# Design review: a minibinder against ribosomal protein bL27

The binder covered a patch of β-strands and neighbouring loops on bL27, a protein of the bacterial large ribosomal subunit. This surface mixed hydrophobic side chains with lysines and arginines, and the 91-residue helical binder lay across both.

Target sequence: MGRKKQGNGRDSNSKRLGTKIFDGQFVKPGNIIVRQRGTKILPGRGTKIGKDYTIYSVVEGIVKFTKRNGRSVANVLPLKDDKVRAFNS

Starting binder: SREEKERAVYERFKGNMAEAKKILAAVGFGEAALREFLVLDLLDEAGSDSPAAEREAERKAAQYTEAQLVEEVAKSMSDLAFVRMYLGLNQ

A model of the two together, with the target as the first chain:
Amino acid sequence: MGRKKQGNGRDSNSKRLGTKIFDGQFVKPGNIIVRQRGTKILPGRGTKIGKDYTIYSVVEGIVKFTKRNGRSVANVLPLKDDKVRAFNS
Amino acid sequence: SREEKERAVYERFKGNMAEAKKILAAVGFGEAALREFLVLDLLDEAGSDSPAAEREAERKAAQYTEAQLVEEVAKSMSDLAFVRMYLGLNQ
Repeated sequence: MGRKKQGNGRDSNSKRLGTKIFDGQFVKPGNIIVRQRGTKILPGRGTKIGKDYTIYSVVEGIVKFTKRNGRSVANVLPLKDDKVRAFNS
Repeated sequence: SREEKERAVYERFKGNMAEAKKILAAVGFGEAALREFLVLDLLDEAGSDSPAAEREAERKAAQYTEAQLVEEVAKSMSDLAFVRMYLGLNQ
């Protein structure tokens, strides 16, 4: 017995997981806030969750994480329309 | 670096409610958005997300003036979060 062991030990998914945008940061529609493998973080106001559990913003605004029954919830607080230019400067 | 900029600003704004309120005003949150955050904070404090708890939180939040909403949201944010808002306004 002396089979060489060949593994597929790549772990590139773990390099991409985690929170990408934090409390207080500005976001635009489509910006990814969290990449995760399950629902560790729940989608809240101004966000949606995809089939791969990625949470992304659907409005322009400020990220705010809150808690619900001990679970983190990613929210986006929408800005008034007259502040849209601040992100484009 | 961003971390260096955040640290420098943090020292000026940490614990400063007046500066937090100025940041919130400059960002331009709508009253409805601020009230929604207060509802979420009230539900977190209650430890419940039942329809009855949500209705009660909404009723409580409805009693706040805009100035009171700004104060409550400013109190609920971490200093780092509103430092990030400040830095974002200057981009």

All structures and binding changes here came from a computational model, and none was measured. Each round mutated the baseline, meaning the best design so far.

## The hydrophobic patch and its rim

Round 1 combined Phe29→Tyr, Glu36→Tyr and Ala81→Val. In the binder, loop residue Phe29 had rested against the target's Ile62 and Leu79, Glu36 in helix 3 had formed a salt bridge with target Arg45, and Ala81 in helix 6 had touched target Asp23. The variant was predicted to bind worse. It could not be placed reliably on the target, but burying a hydroxyl and removing a charge pair were both plausible costs.

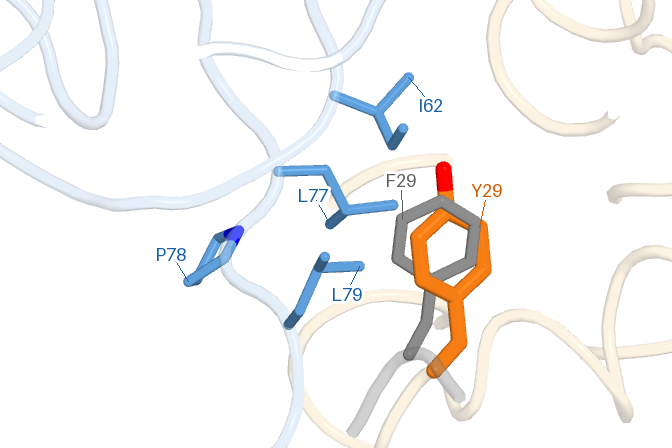
Phe29→Tyr overlaid on the earlier pose near target Ile62, Leu77, Pro78 and Leu79, with the old side chain gray, the new one orange and target residues blue. The close-ups each come from a single predicted structure, whose polar contacts are dashed; the text counts only contacts that most of the models share.

Round 2 tried Phe29→Tyr with Glu36→Pro and Phe37→Pro. Phe37 had lain against the target's Lys64 and Leu77. Relative to the baseline, these mutations made a poorer predicted binder. No dependable pose emerged. Proline lacks the amide hydrogen that a helix needs, so consecutive prolines may have disrupted helix 3.

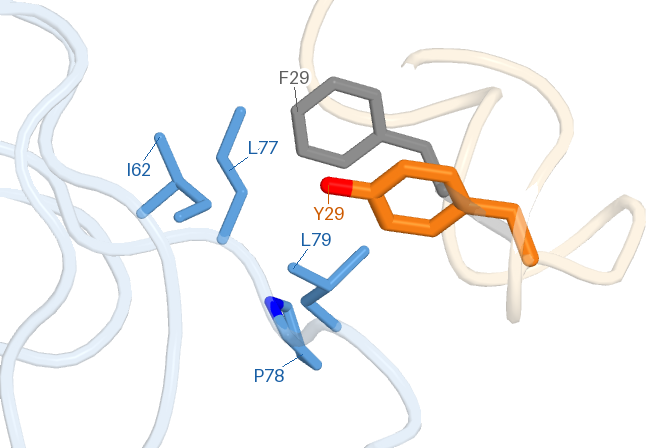
Phe29→Tyr beside target Ile62, Leu77, Pro78 and Leu79.

Round 3 brought Glu36→Asp together with Arg84→Glu and Gly88→Ala in helix 6. Glu36 had paired with target Arg45, and Gly88 had grazed target Phe26. Arg84 had touched the target's Phe22, Gly24 and Gln25 and hydrogen-bonded to its Asp23 backbone. Predicted binding was better than the baseline's, and all three mutations were carried forward.

The binder settled into a different position. Asp36 kept the salt bridge, Glu84 touched only Gly24, and Ala88 met Phe26 as binder Leu89 left it. The binder's Phe13 and Phe82 reached target Phe87, and Phe29 reached target Pro78. This added hydrophobic contact may have outweighed the losses, though no single mutation could be credited.

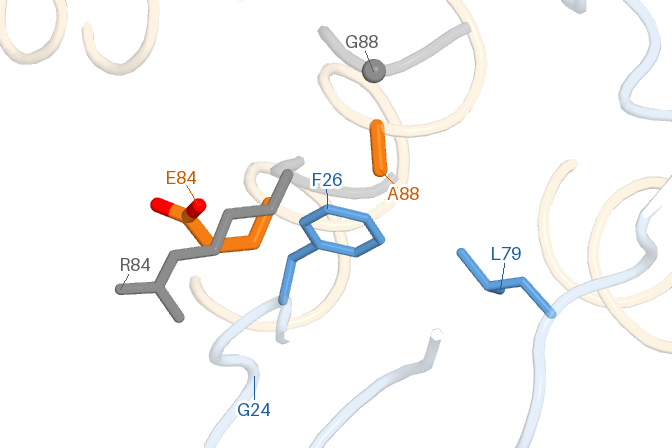
Arg84→Glu and Gly88→Ala near target Gly24, Phe26 and Leu79, with the old binder overlaid on the new pose.

Round 4 paired Phe29→Leu with Ala33→Val in helix 3. Phe29 had covered the target's Leu77, Pro78 and Leu79, while Ala33 had touched Pro78. This variant bound worse in the model. Val33 added contact with Leu77, but Leu29 only skimmed the surface, suggesting that leucine could not replace the broad aromatic ring.

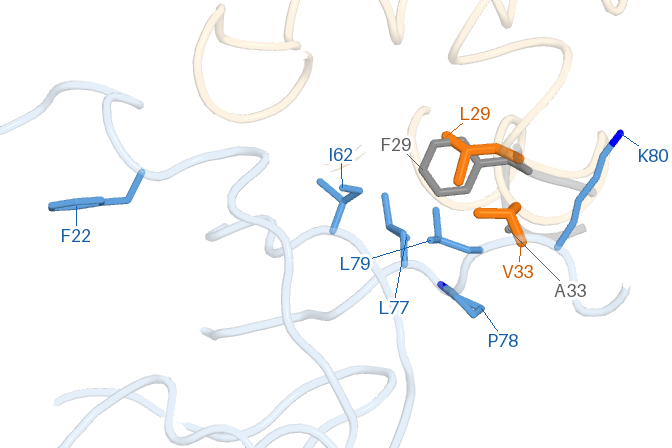
Phe29→Leu and Ala33→Val among target Ile62, Leu77, Pro78, Leu79 and Lys80.

Round 5 introduced Ala20→Leu, Ala33→Leu and Met85→Trp. Ala20 in helix 2 had touched target Phe87, Ala33 had met target Pro78, and Met85 had sat against the target's Ile62 and Leu79. Compared with the baseline, the result was a far poorer predicted binder. Its placement was uncertain. Enlarging three side chains already in contact may have crowded the interface.

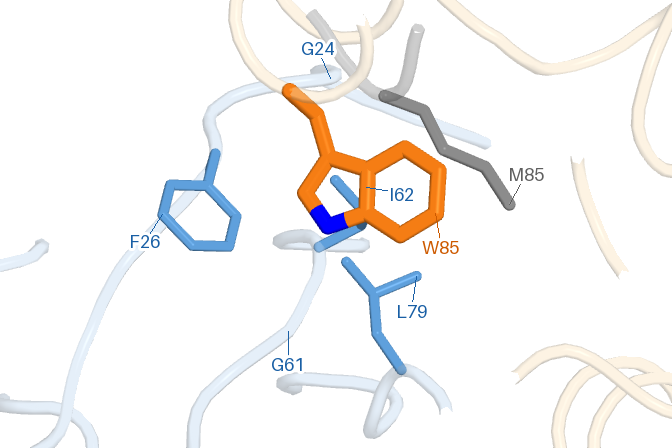
Met85→Trp overlaid on the earlier pose near target Gly24, Phe26, Ile62 and Leu79.

## Helices 2 and 3 against the strands and tail

Round 6 combined Ala20→Gln, Leu24→Met and Phe37→Met. The binder's Ala20 and Leu24 had both contacted Phe87 in the target's C-terminal tail, and Phe37 had covered target Lys64 and Leu77. Computed binding fell far below the baseline's. Without a trustworthy pose the cause stayed open, although a polar group near Phe87 and flexible chains replacing firmer hydrophobic ones could both have hurt.

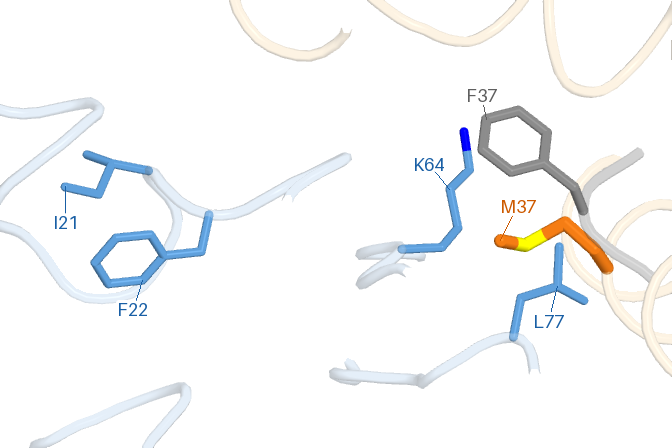
Phe37→Met near target Ile21, Phe22, Lys64 and Leu77.

Round 7 tested Val27→Asn and Gly28→Val in helix 2, plus the reversion Glu84→Arg. Val27 had brushed the target's Lys80 and Ala86, Gly28 had made a backbone hydrogen bond with that lysine, and Glu84 had touched target Gly24. The variant was predicted to bind better and became the baseline.

Val28 kept the backbone bond and added side-chain contact with target Leu79, which glycine could not supply. Asn27 touched the tail only lightly, and Arg84 met target Phe22. Binder Asp44 gained target Thr66, while Phe29 lost Pro78 and Met85 lost Leu79. Since both directions of the swap at position 84 accompanied gains, neither residue was clearly preferred there.

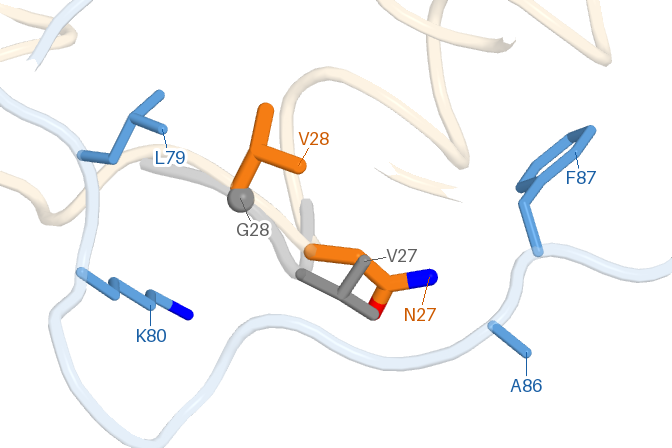
Val27→Asn and Gly28→Val beside target Leu79, Lys80, Ala86 and Phe87.

Round 8 made Phe37→Trp and Asp44→Glu, both in helix 3. Phe37 had lain against the target's Lys64 and Leu77, while Asp44 had touched target Thr66 and hydrogen-bonded to the backbone of target Lys67. Relative to the baseline, the pair made a far better predicted binder, and both were kept.

The new residues had the same partners as the old. The larger indole may have covered the leucine and the lysine's aliphatic stem more fully, and glutamate may have reached the backbone more easily. Elsewhere, binder Arg84 regained the target's Gly24, Gln25 and the Asp23 backbone bond.

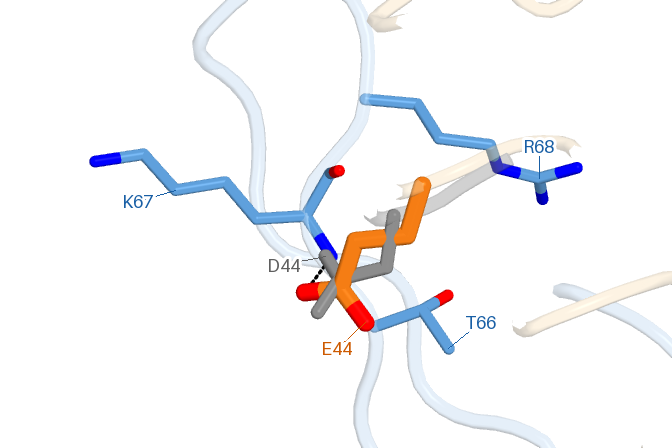
Asp44→Glu beside target Thr66, Lys67 and Arg68.

## The basic side of the site

Round 9 combined Lys22→Arg, Ala32→Ser and Asp36→Glu. The binder's Lys22 and Ala32 had made no lasting contact with the target, whereas Asp36 had paired with target Arg45. Modelled binding was far worse than the baseline's. Arg22 and Ser32 stayed clear of the target, Glu36 touched Arg45 without a salt bridge, and Arg84 lost its bond to target Asp23. Glutamate had formed the bridge in the starting design, so the shorter acid may simply have suited the newer pose.

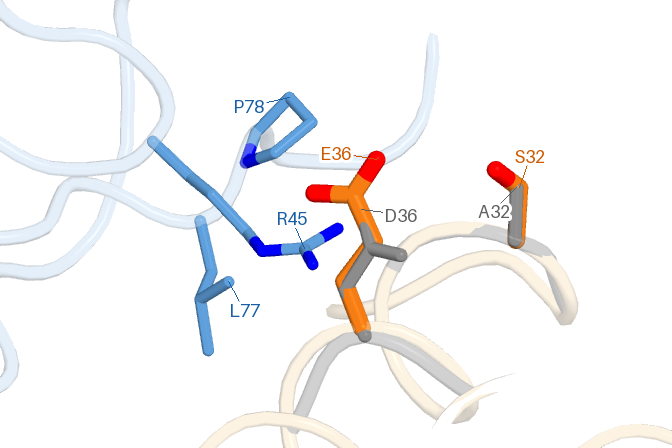
Asp36→Glu and Ala32→Ser near target Arg45, Leu77 and Pro78.

Round 10 tried Leu40→Ala, Leu43→Lys and Ser48→His. Leu40 in helix 3 had nestled among the target's Arg45, Lys64 and Asn75. Leu43 had grazed target Arg68, and loop residue Ser48 had lightly touched both Arg68 and neighbouring Asn69. This variant bound far worse in the prediction. No credible pose was found. Alanine may have left a cavity, while lysine would have brought positive charge close to an arginine.

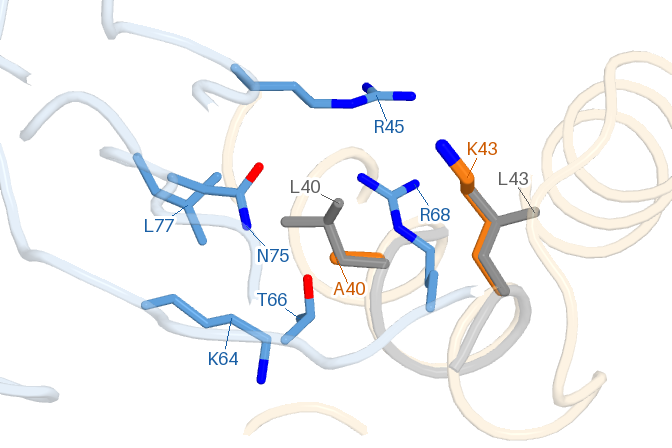
Leu40→Ala and Leu43→Lys overlaid on the earlier pose near target Arg45, Lys64, Thr66, Arg68 and Asn75.

## The loop between helices 2 and 3

Round 11 paired Phe29→His with Gly30→Leu. Phe29 had contacted the target's Ile62 and Leu77, and Gly30 had brushed target Lys80. Against the baseline, the pair made a far poorer predicted binder. The binder moved, leaving His29 with only a glancing contact to target Asp82 and Leu30 with nothing lasting. Binder Ala26 and Val28 lost their backbone bonds to Lys80. Histidine was probably too polar for the patch, and the loop may have needed glycine's flexibility.

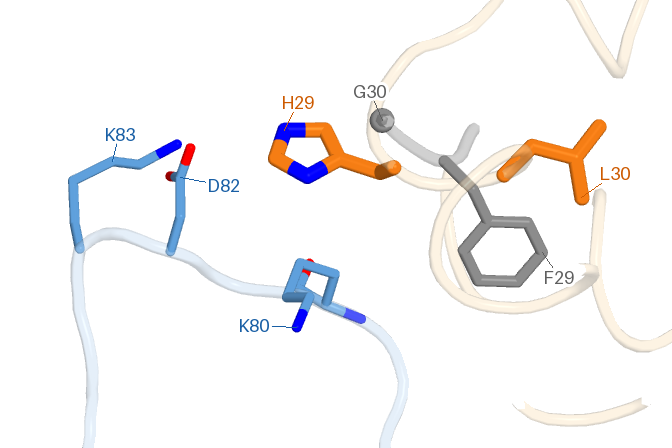
Phe29→His and Gly30→Leu near target Lys80, Asp82 and Lys83, with the old binder overlaid on the new pose.

Round 12 introduced Asn27→Leu, Val28→Asp and Ala33→Phe. Asn27 had skimmed the target's tail, Val28 had bonded to the backbone of target Lys80, and Ala33 had touched target Pro78. Predicted binding was worse than the baseline's. In an altered pose, Phe33 reached the target's Ile62, Leu77 and Leu79, and Leu27 made a backbone bond to target Lys83. However, Ala26 and Asp28 no longer bonded to Lys80, and binder Ile23 and Leu24 left target Phe87. The bulky ring may have won its contacts by displacing helix 2.

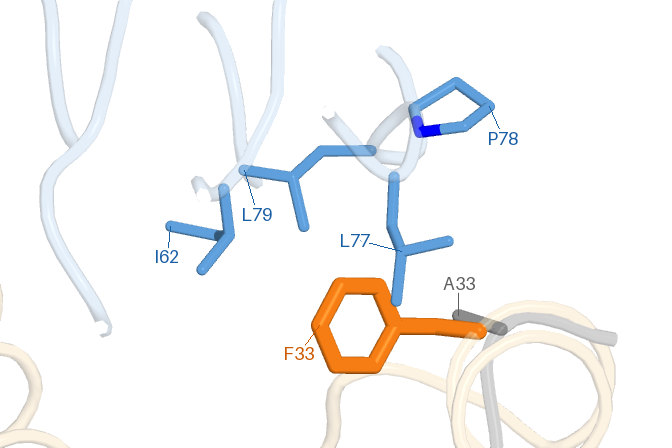
Ala33→Phe against target Ile62, Leu77, Pro78 and Leu79, with the old binder overlaid on the new pose.

Round 13 combined Gly30→Ala, Trp37→Phe and Leu43→Phe. Gly30 and Leu43 had lightly touched the target's Lys80 and Arg68 respectively, and Trp37 had covered its Lys64 and Leu77. The variant was expected to bind far worse. Ala30 and Phe37 kept those partners, and Phe43 pressed closer to Arg68. Yet binder Glu58 lost a salt bridge to target Arg45, and Arg84 lost the target's Asp23 and Gly24. The result was consistent with a preference for tryptophan at 37, without isolating it.

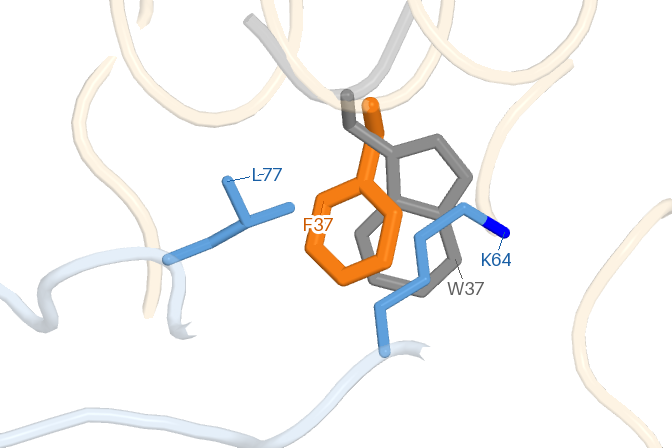
Trp37→Phe against target Lys64 and Leu77.

## The tail and the edges of the interface

Round 14 tested Arg12→Lys, Ala20→Val and Phe29→Leu. Arg12 in helix 1 had hydrogen-bonded to target Ser89, Ala20 had grazed target Phe87, and Phe29 had lain against the target's Ile62 and Leu77. Relative to the baseline, this was a far poorer predicted binder. Lys12 and Val20 held no lasting contacts, Leu29 again made only light ones, and Arg84 lost the target's Asp23 and Gly24. Lysine may have lacked arginine's reach, and leucine the ring's breadth.

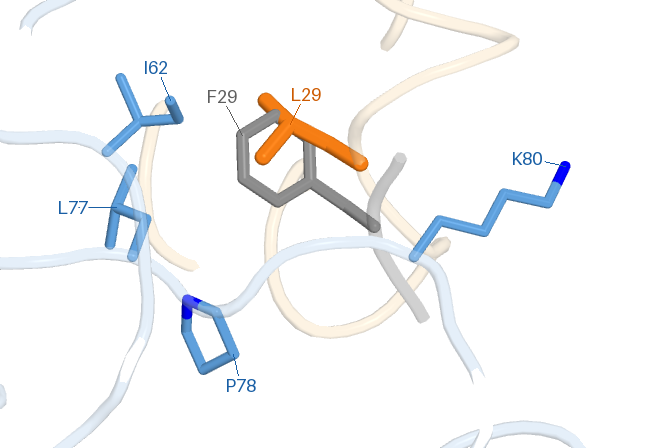
Phe29→Leu near target Ile62, Leu77, Pro78 and Lys80.

Round 15 paired Asp41→Glu with Asp49→Asn. Asp41 in helix 3 had formed a salt bridge with target Lys64. Loop residue Asp49 had touched target Arg68 and hydrogen-bonded to target Asn69. Computed binding was worse than the baseline's. Glu41 kept its bridge and lay closer against the lysine, but Asn49 lost the bond to Asn69, and Arg84 lost its bond to target Asp23. Removing a negative charge beside Arg68 was a plausible cause.

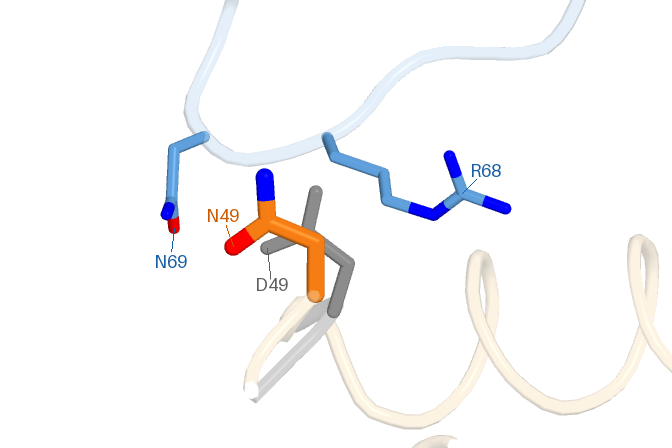
Asp49→Asn beside target Arg68 and Asn69.

Round 16 brought Arg12→Glu, Ile23→Phe and Val28→Phe. Arg12 had bonded to target Ser89, Ile23 had touched target Phe87, and Val28 had held the backbone of target Lys80. The variant bound far worse in the model. Phe23 retained Phe87, while Phe28 kept the backbone bond and added the target's Lys83 and Phe87. Glu12 lost Ser89, Phe29 traded target Leu77 for Leu79, and Arg84 lost the target's Asp23 and Gln25. Extra bulk near the tail may have strained contacts elsewhere.

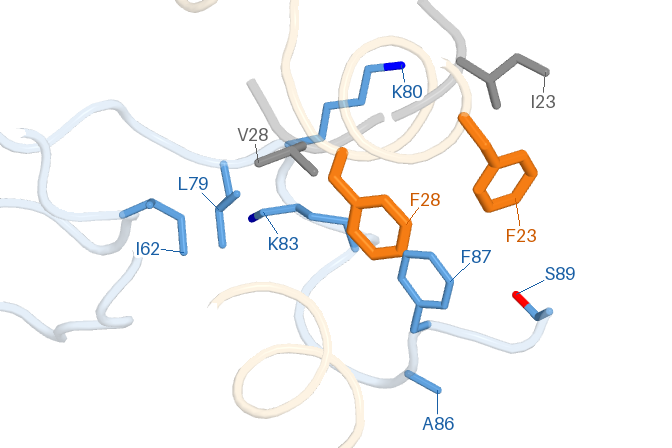
Val28→Phe and Ile23→Phe among target Leu79, Lys80, Lys83, Ala86, Phe87 and Ser89.

## The face of helix 3

Round 17 combined Trp37→His, Leu40→His and Leu43→Met. Trp37 had covered the target's Lys64 and Leu77, Leu40 had sat among its Arg45, Lys64 and Asn75, and Leu43 had brushed its Arg68. Compared with the baseline, these mutations made a far poorer predicted binder. The model could not settle on a pose. Polar imidazoles were probably poor substitutes for the hydrophobic centre of this face.

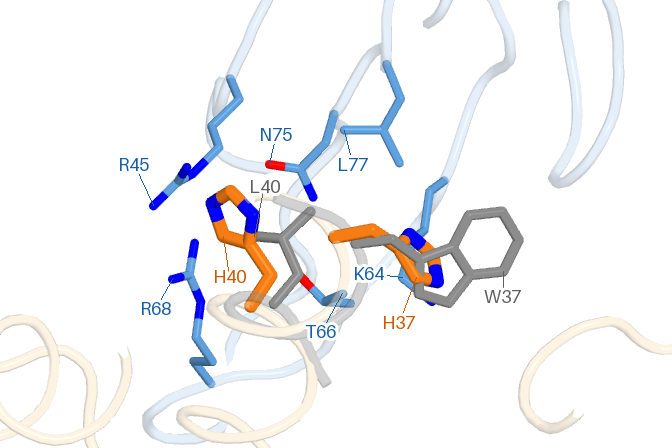
Leu40→His and Trp37→His overlaid on the earlier pose near target Arg45, Lys64, Asn75 and Leu77.

## What the target wants from a binder

The best design came from round 8. It carried Val27→Asn, Gly28→Val, Glu36→Asp, Phe37→Trp, Asp44→Glu and Gly88→Ala, and was predicted to bind far better than the start, with a confidently modelled interface.

Final binder: SREEKERAVYERFKGNMAEAKKILAANVFGEAALRDWLVLDLLEEAGSDSPAAEREAERKAAQYTEAQLVEEVAKSMSDLAFVRMYLALNQ

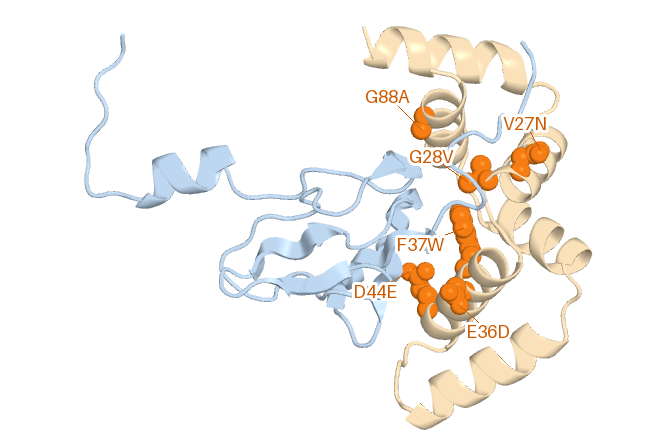
The final complex, with the target pale blue, the binder pale orange and side chains that differ from the start as orange spheres.

Because mutations came in groups, the preferences at individual positions remain inferences. The predictions favored a hydrophobic centre: binder Phe29 against target Ile62 and Leu77, Trp37 over target Lys64 and Leu77, Leu40 beside target Asn75, and Met85 against target Gly24 and Ile62. The binder's Phe13, Ile23, Leu24, Phe82 and Tyr86 gathered around target Phe87.

Around that centre, they favored acids facing the target's basic side: binder Asp36, Glu54 and Glu58 at Arg45, Asp41 at Lys64, Glu44 at the Lys67 backbone, and Asp49 at Arg68 and Asn69. Hydrogen bonds secured the edges, from the backbones of binder Ala26 and Val28 to target Lys80, from Arg12 to target Ser89, and from Arg84 to the target's Asp23 backbone.

The predictions argued against polar or smaller replacements at binder positions 29, 37 and 40, added bulk at 20, 30 and 33, proline within helix 3, and removal of the acids. They favored modest enlargements that preserved existing partners over new contacts gained at the expense of established ones.